The site on this UPF0033 domain-containing protein, from unclassified Candidatus Rokubacteria, posed a problem of mixed chemistry. Its largely helical surface set aliphatic side chains among lysines, acids and neutral polar groups, so an antibody had to bury nonpolar surface without stranding groups that prefer water.

Target sequence: MDSPHQVLDCRDELCPGPVIKVAKTLKTLGLNQVLEVHATDPGVVPDMEALAKQTGQQILEVVQEPDRTRILIRRLR

Starting antibody Fv: VH: EVQLVQSGAEVKKPGESLKISCKGSGYSLTNDFIGWVRQMPGKGLEWMGIIFVAINSARYSPSFQGQVTISADKSISTAYLQWSSLKASDTAMYYCARTDLENLSEDFDIWGQGTMVTVSS VL: DIQMTQSPSTLSASVGDRVTITCRASQSIDDDLAWYQQRPGKAPKLLIYKASTLHSGVPSRFSGSGSGTEFTLTISSLQPDDFATYYCQHWNSSSEPITFGQGTKVEIK

The two are predicted to dock like this:
């Protein structure tokens, strides 16, 4: 399990709010650094998968928890 | 040359529907966020909403929520702004603008030329 | 919600003048601020992003400064093409959508 370089809280935000925040935050990371995203929108996983695919990033892990979804994304580009 | 090309000017009557377009020329919009901005005659810029084209997912300014529809068709590199029933107060210039995920930009670096919409009896 | 207030609303100046335009945010926005120029009848054009970074192709007479809540756009020596309206813009996806200032019109004196 890779430890996150940064944790980003997107809970209570609806699409495409989390996508915008993640795209901006990835800009602040170095290559191969990991962002952990916390979200509650049920559409967040497909949104992050699309973002990662379109921008060449890597989804490392998706964890469904009772009160949130956690998504780990590695910056590759 | 990378451009956003908007559909032509429109003259409409109140109550009519309208869908205007914003197409990427010389590149694909798929990785972009496309924002829509209204400028009423003699007034400033008002952000209406933004769409992530890859997933057709839009977010609206509170002032425009429920007033317009923002959508996209990534297969033809095009974003849309749509009214179901125009009002005279919709008379304005409408711009599309993009921000670039490749640079993870926070700003609109390319703007369309604008679409003038005139709604009058 | 974050409000962007520009001053002055209108400014009269002559070619060669140094022009300074101010934008205030109601809350700290760090350096997440852009400046746009709109000439009459034309689309807006990005000048500066991240408060102080000059966009590609923008003349060096334009500069931006500030962080937090107070920002300035400076034109060191006004040229004929610079008579336009200038907008500051904040984009922060955490709590507020995109917000433009009300604009500053730079007119010929």
């Amino acid at each position: 399990m890779d430890s996150p370089h940064q944790v980003l809280d997107c809970r209570d935000e609806l699409c495409p709010g989390p996508v915008i925040k993640v795209a901006k935050t990835l800009k602040t990371l170095g290559l191969n650094q990991v962002l952990e995203v916390h979200a509650t929108d049920p559409g967040v996983v497909p949104d992050m998968e699309a973002l990662a695919k379109q921008t060449g990033q890597q989804i490392l892990e998706v964890v469904q928890e009772p009160d949130r979804t956690r998504i780990l994304i590695r910056r590759l580009r | 040359e990378v451009q956003l090309v908007q559909s032509g000017a429109e003259v409409k009557k109140p109550g009519e529907s309208l869908k205007i377009s914003c197409k990427g020329s010389g590149y694909s919009l798929t990785n972009d966020f496309i924002g829509w901005v209204r400028q009423m005659p003699g007034k400033g810029l008002e952000w209406m909403g933004i769409i992530f084209v890859a997933i057709n997912s839009a977010r609206y300014s509170p002032s425009f929520q429920g007033q317009v529809t923002i959508s996209a068709d990534k297969s033809i590199s095009t974003a849309y702004l749509q009214w179901s029933s125009l009002k005279a107060s919709d008379t304005a210039m409408y711009y599309c603008a993009r921000t670039d995920l490749e640079n993870l930009s926070e700003d609109f670096d390319i703007w369309g030329q604008g679409t003038m919409v005139t709604v009058s009896s | 919600d974050i409000q962007m207030t520009q001053s002055p609303s209108t400014l009269s100046a002559s070619v060669g003048d140094r022009v300074t335009i101010t934008c205030r945010a109601s809350q700290s926005i760090d350096d997440d601020l852009a400046w746009y120029q709109q000439r009459p009848g034309k689309a807006p054009k990005l000048l500066i992003y991240k408060a102080s970074t000059l966009h590609s192709g923008v003349p060096s007479r334009f500069s931006g400064s500030g962080s937090g809540t107070e920002f300035t756009l400076t034109i060191s020596s006004l040229q004929p093409d610079d008579f336009a309206t200038y907008y500051c813009q904040h984009w922060n996806s955490s709590s507020e959508p995109i917000t433009f200032g009300q604009g500053t019109k730079v007119e010929i004196k």

Binder residues carry the label VH or VL, unlabelled residues belong to the target, and numbering is sequential along each chain. Each trial was compared with the reference, the best design up to that point, and mutations were carried forward only where stated. All structures and changes in binding were computed, and none was checked by experiment.

## Trial 1: VL 93

S to D at VL position 93 left predicted binding unchanged. The CDR-L3 serine had grazed E13, G17, K21 and K24, and the aspartate grazed only the lysines. Despite its complementary charge, it formed no salt bridge.

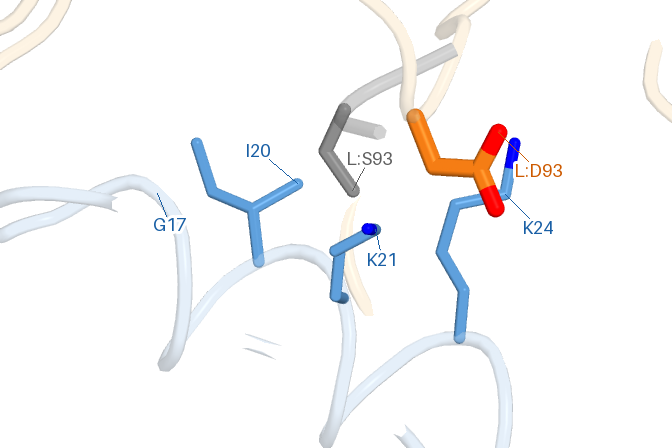
S to D at VL 93 near G17, I20, K21 and K24, with the old side chain gray, the new one orange and target residues blue. Here and below, any dashes link polar atoms that lie close in one sampled model; the text follows the consensus of the predictions, so the two can differ.

## Trial 2: VH 50, 52, 55 and 57

With I to R at VH position 50, F to V at 52, I to W at 55 and S to V at 57, computed binding went down. In CDR-H2, VH F52 had rested against V19 and VH I55 against D47. The variant could not be placed reliably, so lost aromatic packing was only one possible cause.

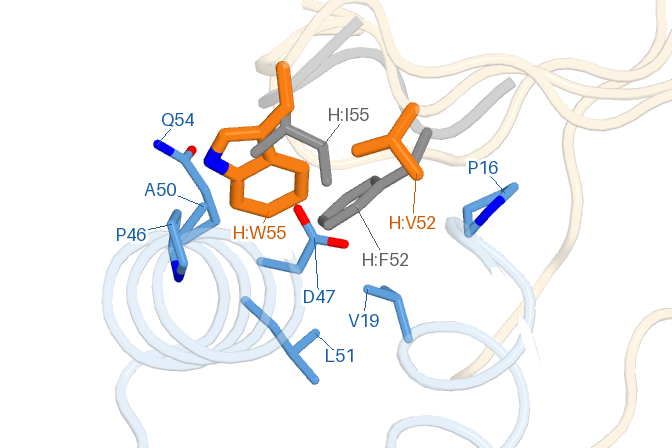
I to W at VH 55 and F to V at VH 52, laid onto the earlier pose near V19, D47 and A50.

## Trial 3: VH 58, 101, 104 and 105

A to V at VH position 58, L to T at 101, L to F at 104 and S to R at 105 together reduced predicted binding. In CDR-H3, VH L101 had packed against L51 and T55, while VH L104 met L26 and K27, with a backbone hydrogen bond to the latter. Replacing these leucines may have spoiled the fit, but no dependable pose emerged to show it.

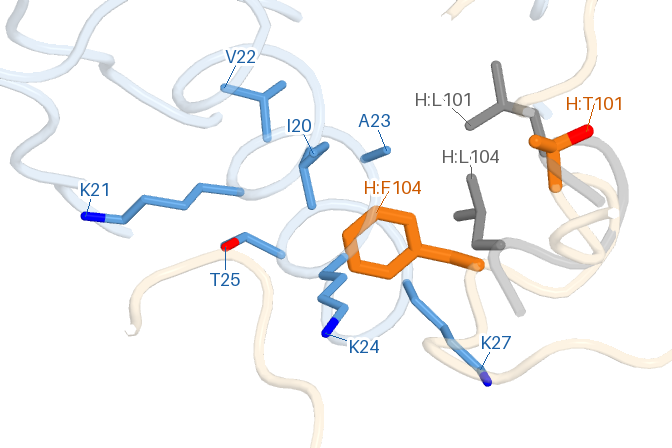
L to F at VH 104 and L to T at VH 101, laid onto the earlier pose near A23, K24 and K27.

## Trial 4: VH 55

I to T at VH position 55 improved the modelled interface and was kept. Isoleucine had merely leaned on D47, whereas threonine hydrogen-bonded to it and also packed against P46. VH F52 gained contact with D47 too. A hydroxyl probably suited the carboxylate better than bare hydrocarbon did.

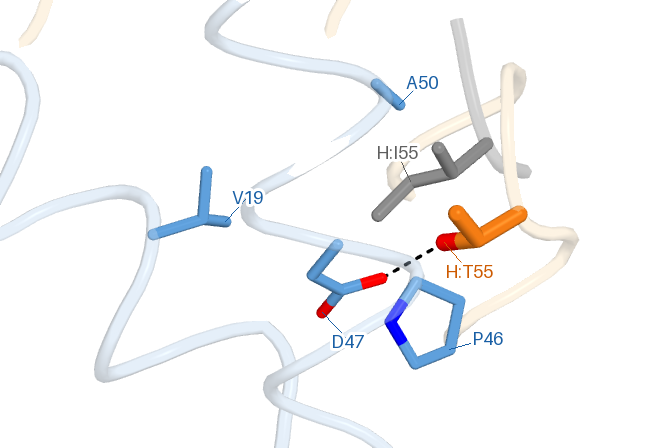
I to T at VH 55, beside P46 and D47.

## Trial 5: VH 30

T to R at VH position 30 made no appreciable difference to computed binding. Both residues only brushed Q54 from CDR-H1. New packing elsewhere, of VH L104 on L26 and VL D32 on K24, brought no evident benefit.

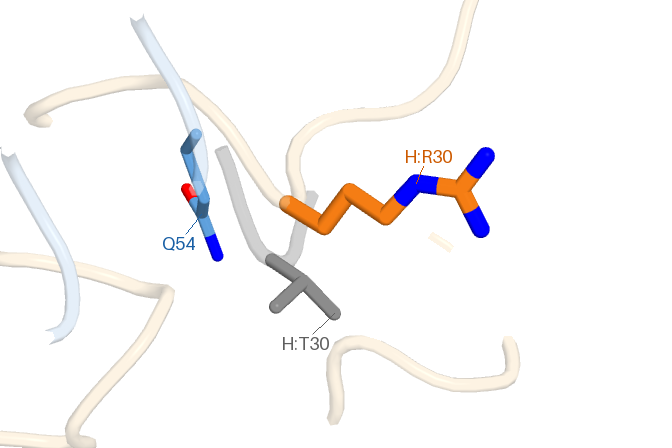
T to R at VH 30, near Q54.

## Trial 6: VH 31

After N to D at VH position 31, predicted binding held steady. Aspartate kept this CDR-H1 position against Q54 but lost the asparagine's hydrogen bond, suggesting that the bond contributed little.

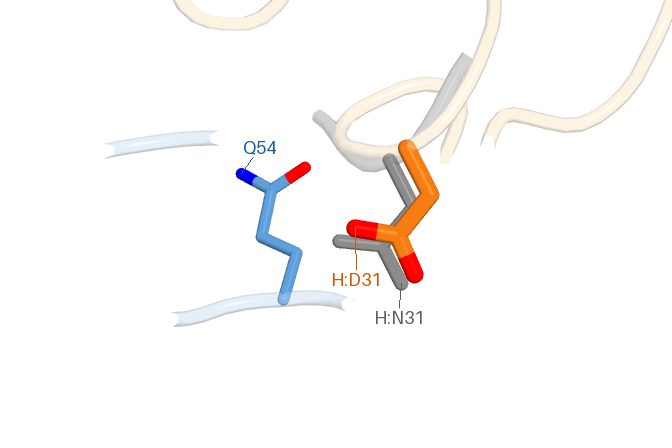
N to D at VH 31, beside Q54.

## Trial 7: VH 58, 105 and 106, VL 93

A design combining A to K at VH position 58, S to L at VH 105, E to D at VH 106 and S to D at VL 93 was predicted to bind better and became the reference. VH E106 had lacked a stable contact, but VH D106 packed against K24 and formed a salt bridge with K27. VH K58 and VH L105 only skimmed the target, and VL 93 lost the packing its serine by then had on K21. Elsewhere, VH R59 gained L14 and VH L101 lost T55. The salt bridge was a plausible contributor, though it was not isolated.

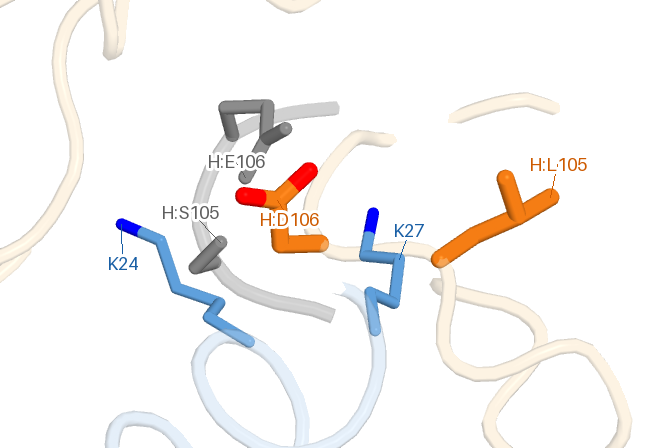
E to D at VH 106 and S to L at VH 105 near K24 and K27, with the old binder laid onto the new pose.

## Trial 8: VL 96

E to T at VL position 96 left computed binding level. Neither residue engaged the target consistently from CDR-L3, and VH R59 lost its contact with L14 at no apparent cost.

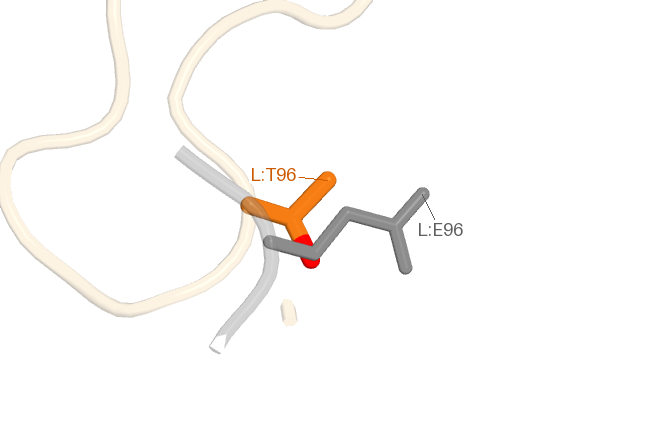
E to T at VL 96, with no target residue close enough to draw.

## Trial 9: VH 103

With N to R at VH position 103, predicted binding was unchanged. Both side chains lay at the fringe of K27, perhaps too loosely for the added charge to matter. VH R59 again left L14.

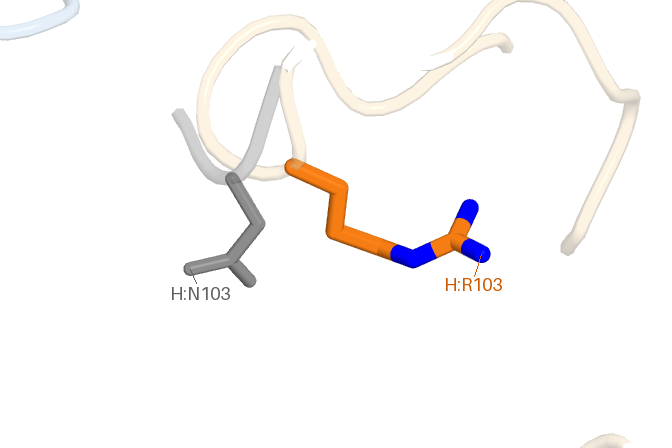
N to R at VH 103, with no target residue within drawing range.

## Trial 10: VH 31, 54, 57 and 106

N to H at VH position 31, A to V at 54, S to L at 57 and D to E at 106 greatly reduced predicted binding. Hydrogen bonds from VH N31 to Q54 and VH S57 to D47 disappeared, and VH L57 packed against C15 and D47. VH 106 lost its K24 packing and K27 salt bridge. Since trial 6 had tolerated losing the Q54 bond, the other polar losses seemed likelier causes.

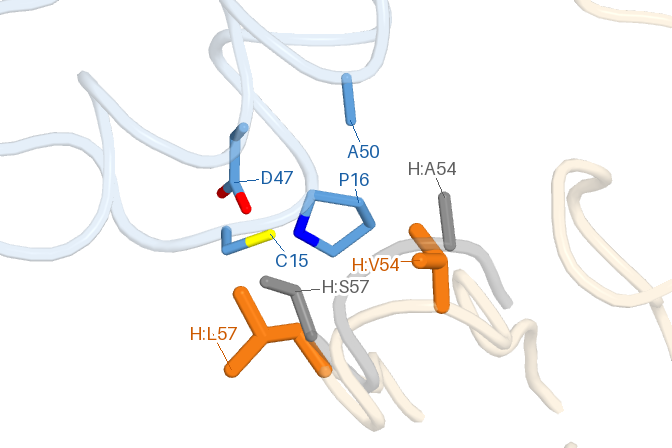
S to L at VH 57 and A to V at VH 54, near C15, P16, D47 and A50.

## Trial 11: VH 102

E to Q at VH position 102 did not noticeably alter computed binding. Glutamate had grazed Q54 and T55, while glutamine settled against Q54 and VH R59 lost L14. Neutralizing this CDR-H3 acid apparently offered little net gain.

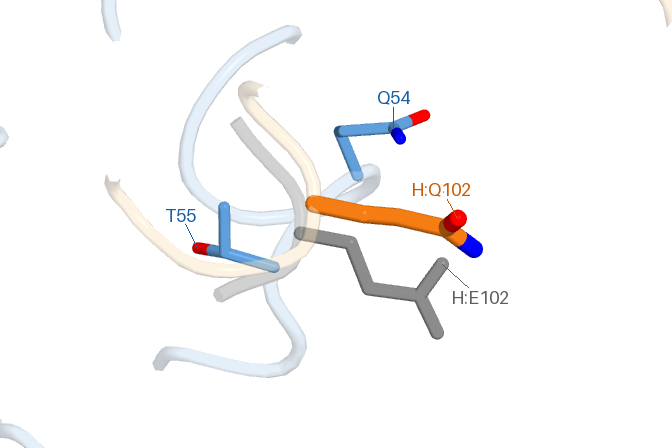
E to Q at VH 102, near Q54 and T55.

## Trial 12: VH 52, 58, 105 and 106

On mutating F to N at VH position 52, K to L at 58, L to D at 105 and D to W at 106, the modelled interface deteriorated sharply. VH 52 traded packing on V19, D47 and A50 for a hydrogen bond to D47. VH W106 lay against I20, giving up K24 and the K27 salt bridge. The pose shifted, and VH F33 lost I20. Removing both aromatic packing and charge pairing probably outweighed the new contacts.

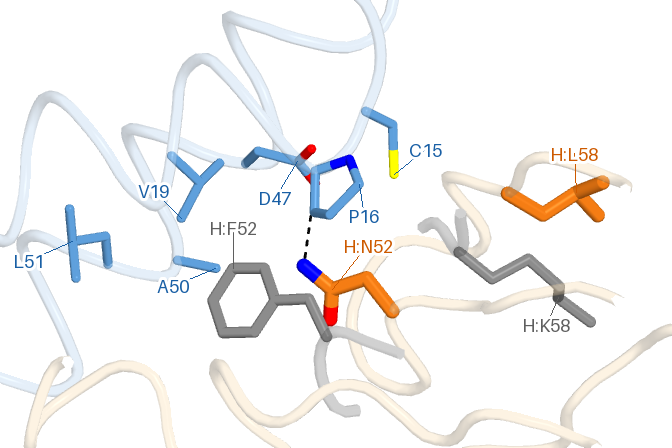
F to N at VH 52 and K to L at VH 58, near C15, V19, D47 and A50.

## Trial 13: VH 31

N to S at VH position 31 improved predicted binding and was carried forward. Serine stayed against Q54 without the hydrogen bond. Aspartate had done likewise to no advantage, so the contacts did not explain the gain.

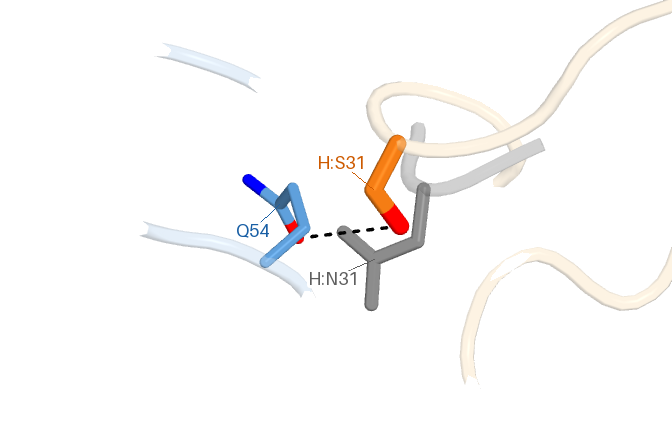
N to S at VH 31, beside Q54.

## Trial 14: VH 101

The variant with L to F at VH position 101 was predicted to bind worse. The ring kept L51 and T55, left Q54 and reached V19 and A23. Meanwhile VH L105 lost I20 and A23, and the VH D106 salt bridge moved from K27 to K24. The bulkier residue may have gained its contacts by displacing its neighbours.

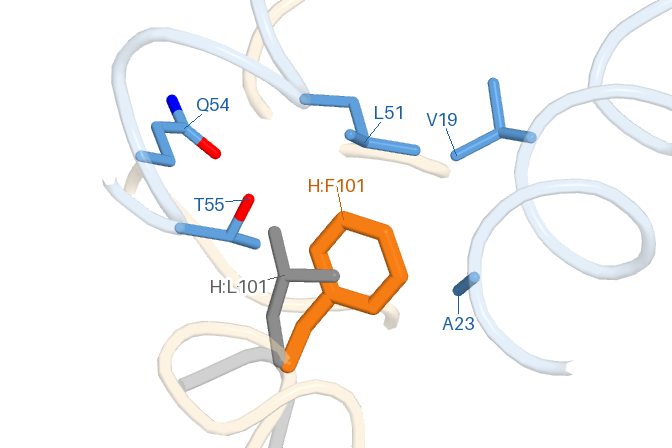
L to F at VH 101, among V19, A23, L51, Q54 and T55.

## Trial 15: VH 29, 102 and 103, VL 98

With L to I at VH position 29, E to R at VH 102, N to R at VH 103 and I to V at VL 98, computed binding went up, and all four were retained. Only VH R102 made a new contact, against T55. Around it, VH F52 gained P16, VH L101 gained V19, VH L105 moved from I20 and A23 to K27, and VH T55 lost P46. This repacking may have helped, but no single mutation could be credited.

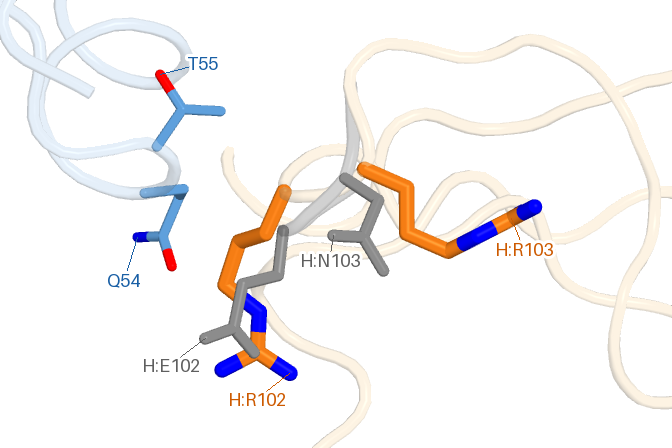
E to R at VH 102 and N to R at VH 103, near Q54 and T55.

## Trial 16: VL 96

E to T at VL position 96, repeated on the new reference, left predicted binding unchanged. As before, neither side chain held a lasting contact with the target.

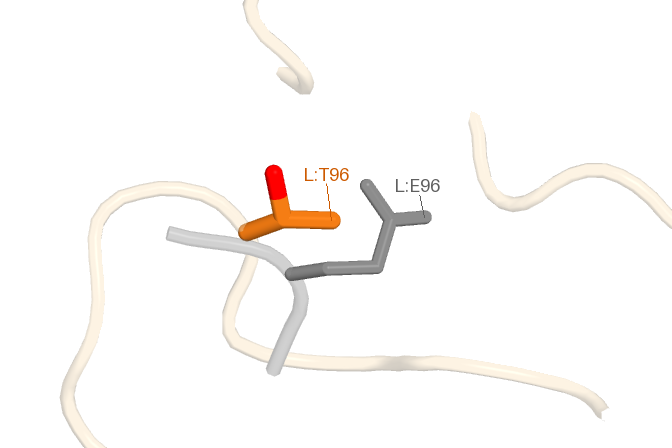
E to T at VL 96, with no target residue near enough to show.

## Trial 17: VL 96 and 97

Pairing E to T at VL position 96 with P to M at 97 improved the modelled interface, and both were kept. VL T96 now packed against G17, while VL D93 escaped the like charge of E13 and formed a salt bridge with K24. VH L104 lost L26. Because the threonine alone had been neutral, the gain required VL M97, which itself had no stable target contact. Removing the proline may have let CDR-L3 rearrange.

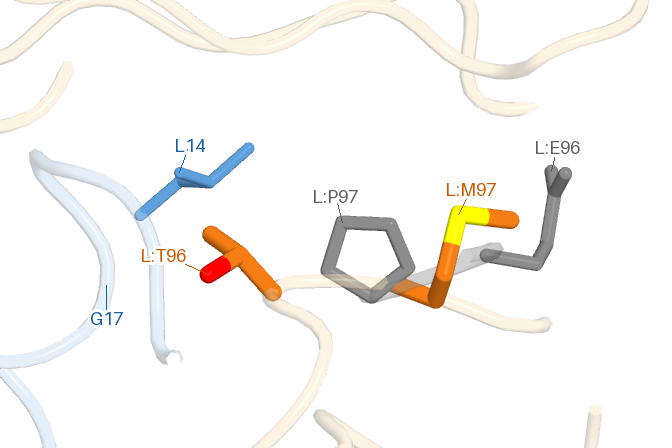
E to T at VL 96 and P to M at VL 97 near L14 and G17, with the old binder laid onto the new pose.

## The resulting design and the preferences of the site

The design from trial 17 was the best overall and was predicted to bind far better than the starting antibody.

Final sequence: VH: EVQLVQSGAEVKKPGESLKISCKGSGYSITSDFIGWVRQMPGKGLEWMGIIFVATNSKRYSPSFQGQVTISADKSISTAYLQWSSLKASDTAMYYCARTDLRRLLDDFDIWGQGTMVTVSS VL: DIQMTQSPSTLSASVGDRVTITCRASQSIDDDLAWYQQRPGKAPKLLIYKASTLHSGVPSRFSGSGSGTEFTLTISSLQPDDFATYYCQHWNDSSTMVTFGQGTKVEIK

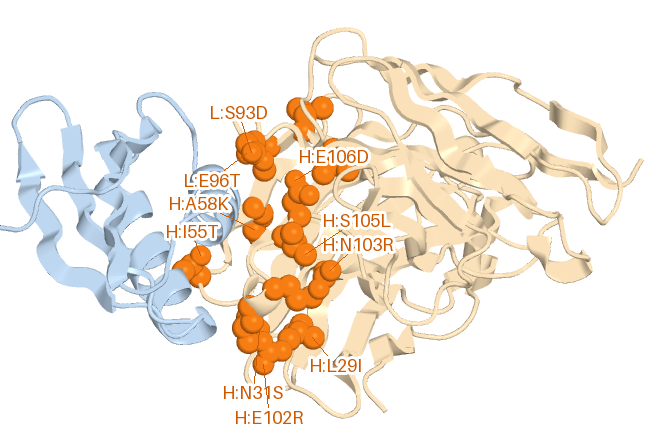
The whole final complex, with the target pale blue, the binder pale orange and side chains that differ from the start as orange spheres.

The predictions favored a hydrophobic centre, with aromatic VH F33, VH F52 and VL W91 covering P16, V19 and I20, and leucines at VH 101 and 104 against L51, T55 and A23. Around it they favored small hydroxyl residues: VH T55 hydrogen-bonded to D47, VH S31 against Q54, VH S57 against P16 and VL S94 bonded to E13. Aspartates at VH 106, VL 32 and VL 93 answered the charge of K24, and VL T96 reached G17 when accompanied by VL M97.

The predictions argued against phenylalanine at VH 101. Less certainly, because the mutations came in groups, they also disfavored removing the ring at VH 52, placing hydrophobic residues at VH 57 and replacing the aspartate at VH 106.